Antibody replacements against a DUF493 domain-containing protein

The target was a DUF493 domain-containing protein from Succinimonas, and the sequence used may be just one domain of it.

Target sequence: MIAAAFGEVLNFPCSVKFRFIGENSGELHDNVRKFFTEDLRIVPAEIAPGRISKNGRYLTLNVTVEVSSEDMMNTVYREGARVPLVVHVL

The antibody variable fragment began as: VH: QVQLQQSGAELVRPGTSVKVSCKASGYDFRSIAIQWIKQRPGQGLEWIGVINPEYGVTDYNANFKGKATLTADKSSSIVYMQLSSLTSDDSAVYFCARSGEKKRYGFHYWGQGTTLTVSS VL: DVVMTQTPLSLPVSLGDQASISCSSSQSVVDFDGDTQVHWYLQKPGQSPKLLIYKVSNRASGVPDRFSGSGSGTYFTLKISRVEAEDLGVYFCSQDTRDSITFGGGTKLEIK

Here is the predicted structure of the unmutated complex.
Amino acid sequence: MIAAAFGEVLNFPCSVKFRFIGENSGELHDNVRKFFTEDLRIVPAEIAPGRISKNGRYLTLNVTVEVSSEDMMNTVYREGARVPLVVHVL
Amino acid sequence: QVQLQQSGAELVRPGTSVKVSCKASGYDFRSIAIQWIKQRPGQGLEWIGVINPEYGVTDYNANFKGKATLTADKSSSIVYMQLSSLTSDDSAVYFCARSGEKKRYGFHYWGQGTTLTVSS
Amino acid sequence: DVVMTQTPLSLPVSLGDQASISCSSSQSVVDFDGDTQVHWYLQKPGQSPKLLIYKVSNRASGVPDRFSGSGSGTYFTLKISRVEAEDLGVYFCSQDTRDSITFGGGTKLEIK
């Protein structure tokens, strides 16, 4: 639980699972996939469904991807939250 | 036209299980979650649970965990609700419902309801 | 859970009257998107509920403009400017955020 700078606790490259929480529509998966493939130029190993919110509006996508650097990690958290339909990246 | 067509009325004995269906048509079944709501005679509305039909992911009102199980059949565009260990408290009308598109929230579409009578 | 409290429980009216129904929430009903998620339904005898107003003040498709919704914070109101016979039935408010979906206890709109 203790947060530290990612470069201090991780040896890059490494496999990371990001949780993308976004609006539950048919486009969410493709928007998240395109963020990695087009903007970051990497293919995720997996994009898997997680939880659905009680009102049915928000879906978690668990994205497993190899992260090459602390800069990439920070870019995912910062720019991933700006992906259409995405609300949070954890 | 969006339609949610539910299965017919059920008369069942206590201690048994029943499976109610909700057939969706007129839209992309994968794109919008289906909700289930209970209404006992002369009483208000109680939310049961939700299913994402694309992935089969569910969540439930704590009062219905262990009572209700939601599943989906994508090939037929049907959501099912199974109610187990039935008692007289389960006698009610059960509705499936879904939201509108493009952030038109609230339940814009409702099934016609399925009356369940649990009688000893 | 968020408790939705409706008043009055029963509202007797004459046709043509203005009607007003209130709903309060026990806590905030703003979801992730910043929108207030309060909705109003009418249920006529033997029918499914029908959505009238969503997100406080937006009329659902086909709902006459004599229905209006308003409110902010934890207090919300449905108004009918001139009650018609087709408006009789039970009105429910609801909230549906990511963490809970709950309904008010209902208000029966009926003829005096």

The site centred on the target loop from Ile52 to Arg57, with its flanking strands and a neighbouring loop containing Asn24. Numbering is sequential along each chain and follows no antibody scheme. All structures and binding outcomes here were computed, and none was measured. Each round was compared with the parent sequence, the best design up to that point.

1. Light-chain p.Phe32Ser was paired with light-chain p.Thr97Ile. Phe32 had rested against target Tyr58, Val87 and His88, while Thr97 made a backbone hydrogen bond with target Asn55. The variant ranked far lower and had no reliable pose. Serine probably could not cover the ring's patch, although either replacement may have been responsible.

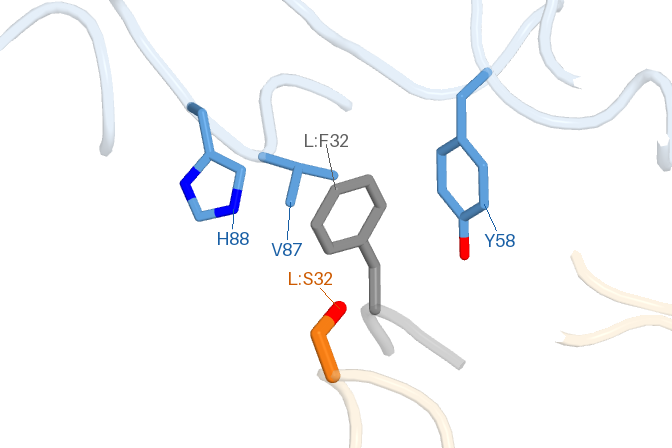
Light-chain p.Phe32Ser, laid onto the parent's pose near target Tyr58, Val87 and His88, with the old side chain gray, the new one orange and target residues blue. The close-ups each come from a single predicted structure, whose polar contacts are dashed; a bond that most other predictions lack is treated as absent in the text.

2. Heavy-chain p.Val57Ala and p.Tyr105Trp altered a valine lying against target Arg51 and Ile52 and a tyrosine against target Arg57. Predicted binding was sharply reduced. No dependable placement emerged, so lost packing from alanine could not be told apart from crowding by tryptophan.

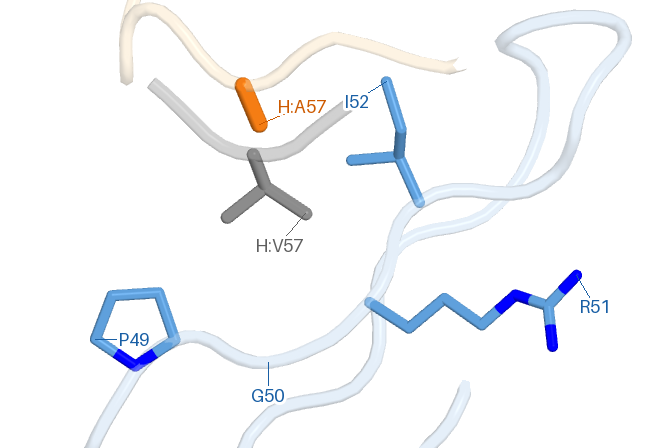
Heavy-chain p.Val57Ala with target Pro49, Gly50, Arg51 and Ile52.

3. Heavy-chain p.Asp59Trp and light-chain p.Asp96Gly removed salt bridges to target Lys54 and Arg57, respectively. Asp96 also made backbone hydrogen bonds with target Asn55 and Arg57. This design was predicted to bind much worse, and its orientation was uncertain. Withdrawing acids from a positively charged loop was a plausible cause.

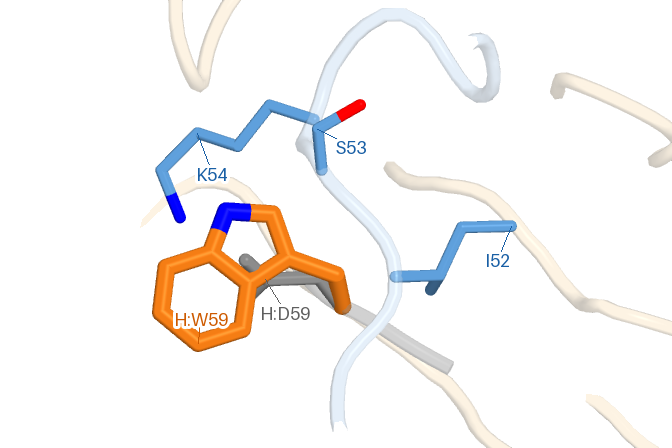
Heavy-chain p.Asp59Trp, laid onto the parent's pose by target Ile52, Ser53 and Lys54.

4. Heavy-chain p.Asn52Asp came with heavy-chain p.Tyr105Leu. Asn52 had hydrogen-bonded to target Asn24 and touched target Ile52; Tyr105 lay along target Arg57. The pair ranked lower. The new residues kept those contacts, but target Arg57 lost light-chain Asp31 and Gln37 as partners, gained light-chain Asp33, and sat near the like charge of heavy-chain Lys103. That rearrangement may have been costly.

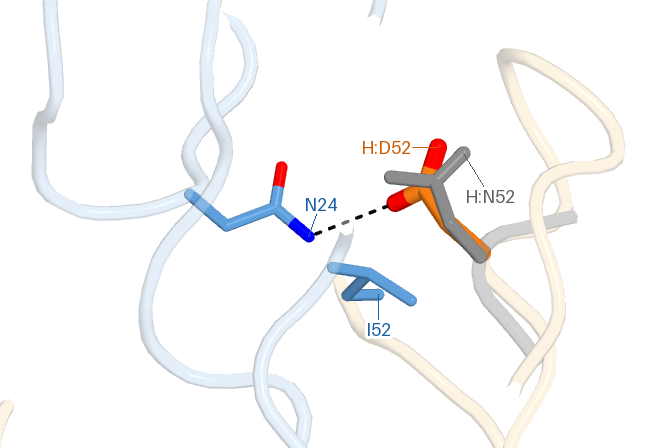
Heavy-chain p.Asn52Asp with target Asn24 and Ile52.

5. Heavy-chain p.Tyr55Val shortened a side chain covering target Pro49 and Leu59. Light-chain p.Asp31Leu replaced an acid that hydrogen-bonded to target Asn55, paired with target Arg57 and touched target Tyr58. The modelled interface deteriorated severely, leaving no trustworthy pose. Valine's short reach and leucine's inability to make side-chain hydrogen bonds could each have contributed.

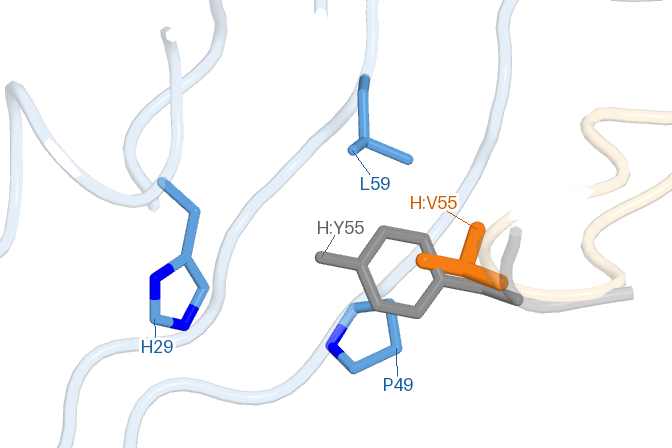
Heavy-chain p.Tyr55Val, laid onto the parent's pose near target His29, Pro49 and Leu59.

6. Heavy-chain p.Tyr105Leu returned, now with light-chain p.Phe32Val. The original rings met target Arg57 and the target's Tyr58, Val87 and His88 patch, respectively. The result ranked far lower, without a well-defined complex. Since heavy-chain Leu105 had allowed a pose in round 4, suspicion fell on light-chain Val32, though it was not tested alone.

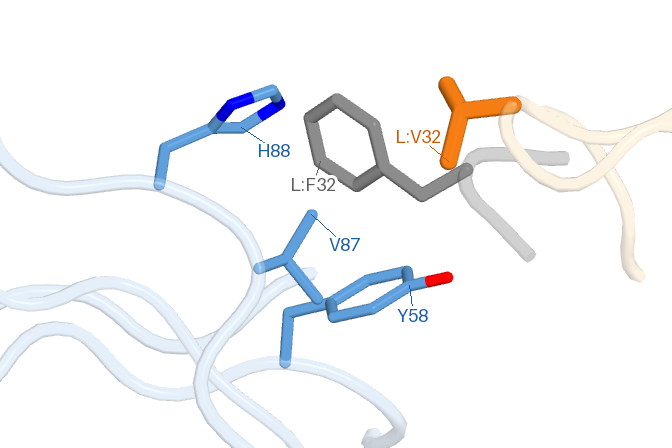
Light-chain p.Phe32Val with target Tyr58, Val87 and His88.

7. Heavy-chain p.Val57Ile enlarged the residue beside target Arg51 and Ile52. Predicted binding was essentially unchanged. Isoleucine kept those neighbours and reached target Pro49, suggesting spare room but little reward for filling it. The starting design remained the parent sequence.

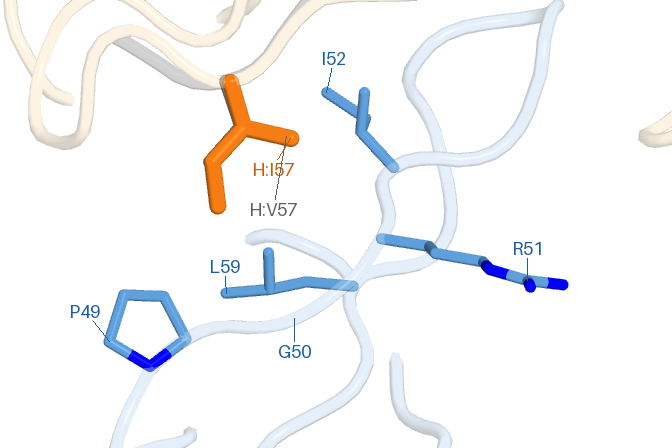
Heavy-chain p.Val57Ile with target Pro49, Gly50, Arg51, Ile52 and Leu59.

8. Light-chain p.Asp31Glu lengthened the acid serving target Asn55, Arg57 and Tyr58. Light-chain p.Arg98Gln changed a residue that touched target Tyr58 and bonded backbone to backbone with target Lys54. The variant was predicted to bind worse. These contacts survived, and Glu31 added a hydrogen bond to target Tyr58. However, light-chain Phe32 left target Val87, heavy-chain Asn52 left target Ile52, and light-chain Asp96 lost its backbone bond with target Asn55, hinting at a disturbed fit.

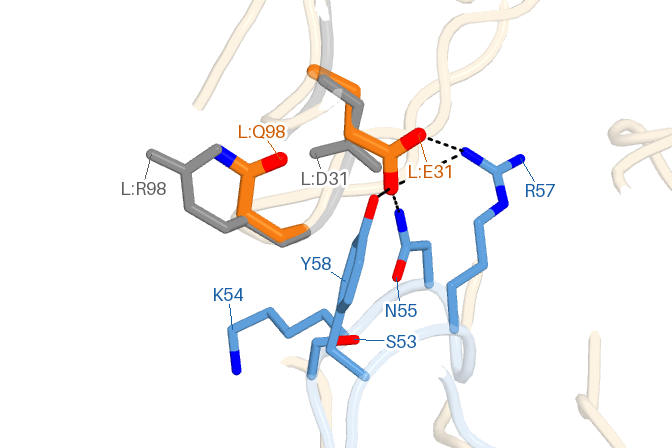
Light-chain p.Asp31Glu and p.Arg98Gln with target Ser53, Lys54, Asn55, Arg57 and Tyr58.

9. Heavy-chain p.Gln35Leu and p.Lys102Arg were made together. Gln35 had hydrogen-bonded to the backbone of target Asn55, whereas Lys102 had no steady target contact. The design ranked higher and became the parent sequence. Leu35 fitted against target Asn55, Arg102 grazed target Glu23 and Arg57, and heavy-chain Ser99 met target Gly56. Target Arg57 gave up its hydrogen bond with light-chain Gln37 and switched a salt bridge from light-chain Asp96 to Asp33. Snugger packing around the loop may have helped, but neither replacement could be credited alone.

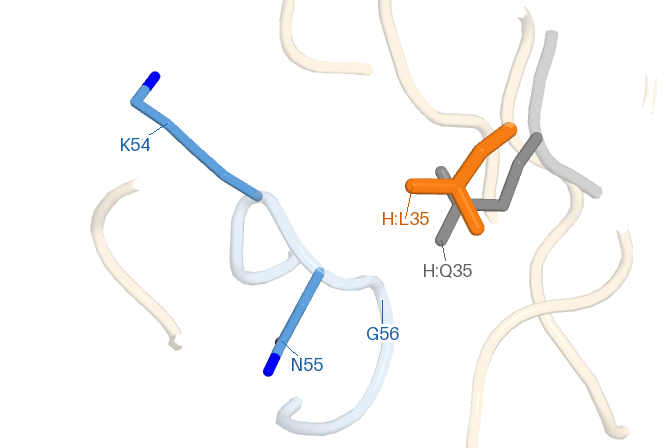
Heavy-chain p.Gln35Leu with target Lys54, Asn55 and Gly56.

10. Heavy-chain p.Gly100Ala added a methyl group where glycine had skimmed target Asn55 and Arg57. Light-chain p.Asp31Asn neutralized the acid contacting target Asn55 and Tyr58. Predicted binding was greatly reduced, and the pose became unreliable. Crowding or lost negative charge near the loop might explain this.

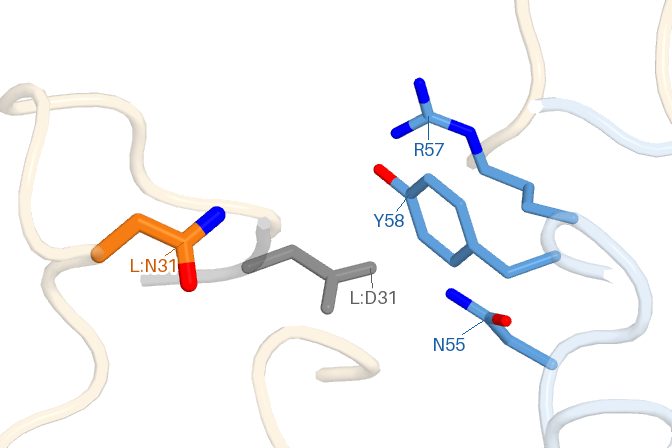
Light-chain p.Asp31Asn, laid onto the parent's pose by target Asn55, Arg57 and Tyr58.

11. Heavy-chain p.Asn52Leu replaced the amide that hydrogen-bonded to target Asn24 and touched target Ile52. The modelled interface improved, and this replacement was carried forward. Leucine nestled among target Asn24, Ile52 and Leu59. Heavy-chain Ser31 picked up a backbone hydrogen bond with target Asn24, while heavy-chain Val57 left target Arg51. The partly hydrophobic surroundings apparently suited leucine better than asparagine or the aspartate of round 4.

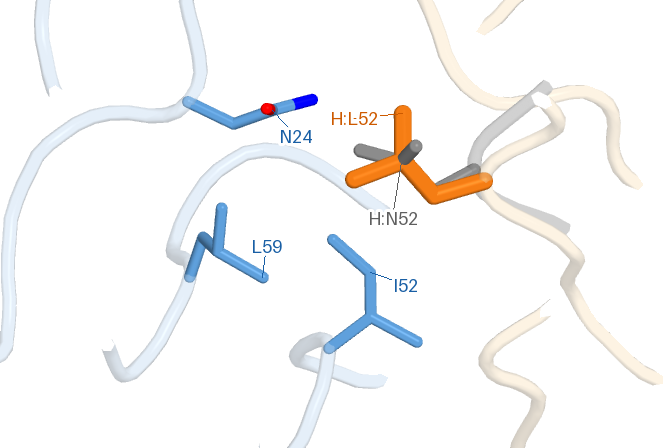
Heavy-chain p.Asn52Leu with target Asn24, Ile52 and Leu59.

12. Heavy-chain p.Gly100Ser and p.Tyr105Gln both lay by target Arg57, which the glycine brushed and the tyrosine leaned on. The ranking hardly moved, so the parent sequence stayed. Ser100 made only faint contacts, and Gln105 lay against target Arg57 and hydrogen-bonded to it. Light-chain Asp96 gained a hydrogen bond with target Asn55, but light-chain Asp31 lost a salt bridge with target Arg57. Gains and losses seemingly balanced.

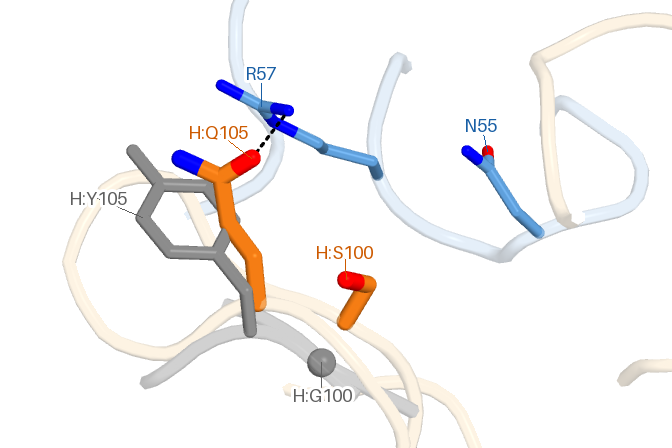
Heavy-chain p.Tyr105Gln and p.Gly100Ser with target Asn55 and Arg57.

13. Heavy-chain p.Asp59Lys reversed a charge paired with target Arg51 and Lys54. Light-chain p.Asp31Thr removed the acid facing target Asn55, Arg57 and Tyr58. This combination ranked far lower and yielded no convincing placement. Lost salt bridges and repulsion from the basic loop were likely reasons.

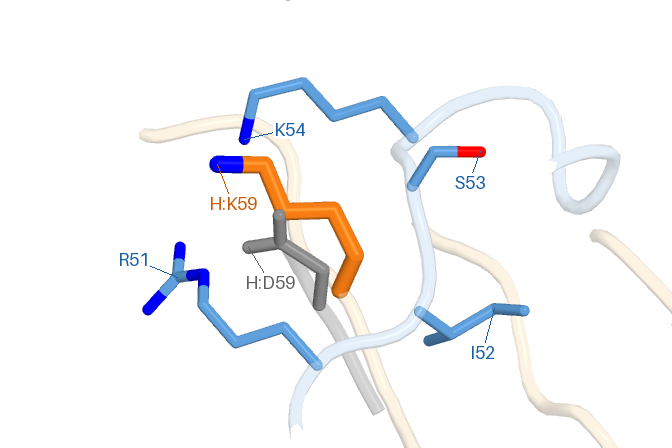
Heavy-chain p.Asp59Lys, laid onto the parent's pose near target Arg51, Ile52, Ser53 and Lys54.

14. Light-chain p.Arg98Ser shortened the residue that touched target Tyr58 and bonded to the backbone of target Lys54. Predicted binding was reduced. Serine preserved these interactions, and light-chain Gln37 regained its hydrogen bond to target Arg57, so the contacts did not explain the decline.

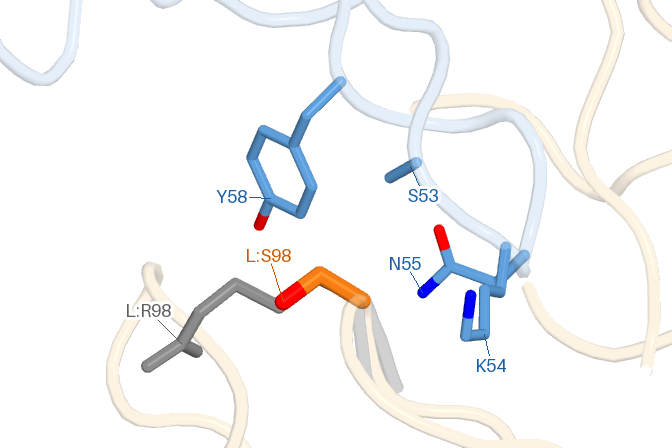
Light-chain p.Arg98Ser with target Ser53, Lys54, Asn55 and Tyr58.

15. Heavy-chain p.Thr58Pro and light-chain p.Asp99Asn changed residues in only glancing contact with target Ile52 and Lys54, respectively. The design was predicted to bind much worse. Both positions stayed peripheral. Although some contacts formed elsewhere, heavy-chain Ser31 lost its bond with target Asn24, heavy-chain Ser99 left target Gly56, and light-chain Asp33 lost its salt bridge with target Arg57. Proline's rigid backbone or the missing charge may have shifted the fit.

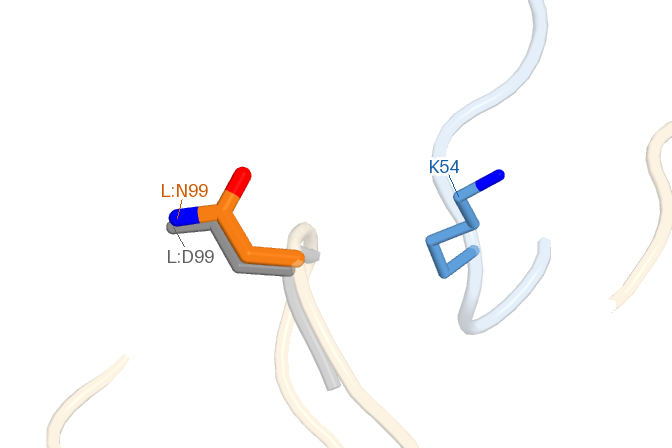
Light-chain p.Asp99Asn with target Lys54.

16. Light-chain p.Phe32Tyr added a hydroxyl to the ring on target Tyr58, Val87 and His88. Light-chain p.Ile101Val trimmed a side chain against target Lys54 and Asn55. Predicted binding was improved, and both entered the parent sequence. Tyr32 extended the ring's reach to target Ile21, while Val101 kept only target Asn55. Light-chain Asp96 gained a hydrogen bond to target Asn55, and light-chain Thr97 now bonded to it backbone to backbone. These gains may have outweighed light-chain Asp31 losing target Arg57 and light-chain Arg98 leaving target Tyr58, though the replacements were not separated.

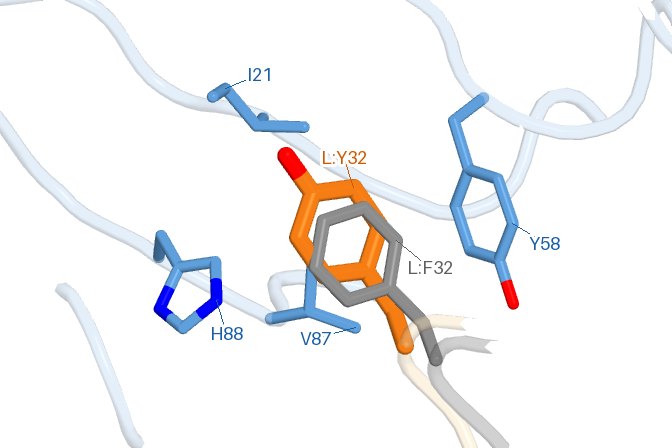
Light-chain p.Phe32Tyr with target Ile21, Tyr58, Val87 and His88.

17. Light-chain p.Thr97Ala altered the residue whose backbone bonded to that of target Asn55. It ranked lower. Alanine scarcely reached target Asn55, light-chain Asp31 lost its hydrogen bond to the same residue, and light-chain Tyr32 left target Ile21. Light-chain Asp31 and Asp96 took over target Arg57 from light-chain Asp33. Threonine's side chain perhaps held its loop in shape, so even a backbone bond could depend on it.

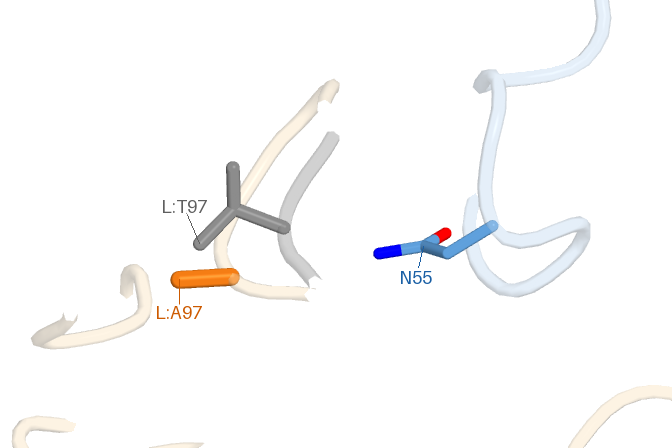
Light-chain p.Thr97Ala with target Asn55.

18. Heavy-chain p.Tyr55Trp enlarged the ring on target Pro49 and Leu59, while light-chain p.Asp31Asn again neutralized the acid contacting target Asn55 and Tyr58. The modelled interface deteriorated greatly. Trp55 kept target Pro49 but traded target Leu59 for His29. Asn31 hydrogen-bonded to target Tyr58 instead of Asn55, and light-chain Asp96 also lost a hydrogen bond to target Asn55. Light-chain Asp33 approached the like-charged target Glu23. A looser hold on the loop was a possible cause.

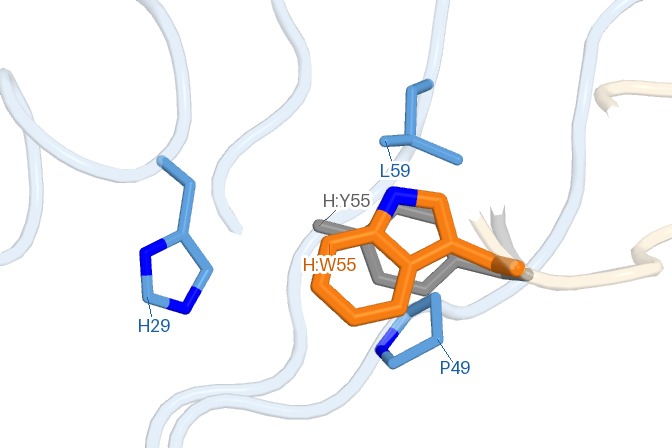
Heavy-chain p.Tyr55Trp with target His29, Pro49 and Leu59.

The best design was that of round 16, which ranked far higher than the start and had a confidently predicted interface. It carried heavy-chain p.Gln35Leu, p.Asn52Leu and p.Lys102Arg, with light-chain p.Phe32Tyr and p.Ile101Val.

Final sequence: VH: QVQLQQSGAELVRPGTSVKVSCKASGYDFRSIAILWIKQRPGQGLEWIGVILPEYGVTDYNANFKGKATLTADKSSSIVYMQLSSLTSDDSAVYFCARSGERKRYGFHYWGQGTTLTVSS VL: DVVMTQTPLSLPVSLGDQASISCSSSQSVVDYDGDTQVHWYLQKPGQSPKLLIYKVSNRASGVPDRFSGSGSGTYFTLKISRVEAEDLGVYFCSQDTRDSVTFGGGTKLEIK

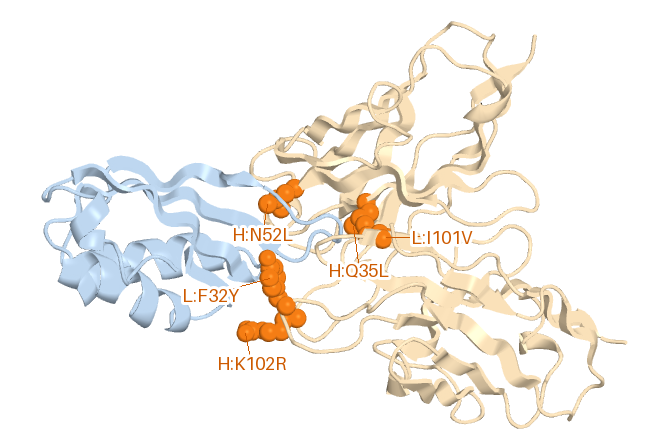
The whole final complex, with the target pale blue, the antibody pale orange and side chains that differ from the start as orange spheres.

The predictions favored a binder that enclosed the target loop from Lys54 to Arg57. Target Asn55 took hydrogen bonds from light-chain Asp31, Asp96 and Thr97, with aliphatic packing from heavy-chain Leu35 and light-chain Val101. Acids met the loop's charges, heavy-chain Asp59 at target Lys54 and light-chain Asp33 at target Arg57. On either side, the models preferred broad packing: heavy-chain Leu52 by target Ile52 and Leu59, heavy-chain Tyr55 on target Pro49 and Leu59, and an aromatic ring at light-chain 32 over target Tyr58, Val87 and His88. Heavy-chain positions 57, 100 and 105 tolerated some changes without a predicted gain.

The predictions argued against shortening light-chain Thr97 or Arg98, each of which ranked lower when tested alone. They also disfavored small residues at light-chain 32, replacing heavy-chain Tyr55, and losing heavy-chain Asp59 or light-chain Asp31. Every variant that altered light-chain Asp31 ranked lower, but these last cautions all rested on paired replacements.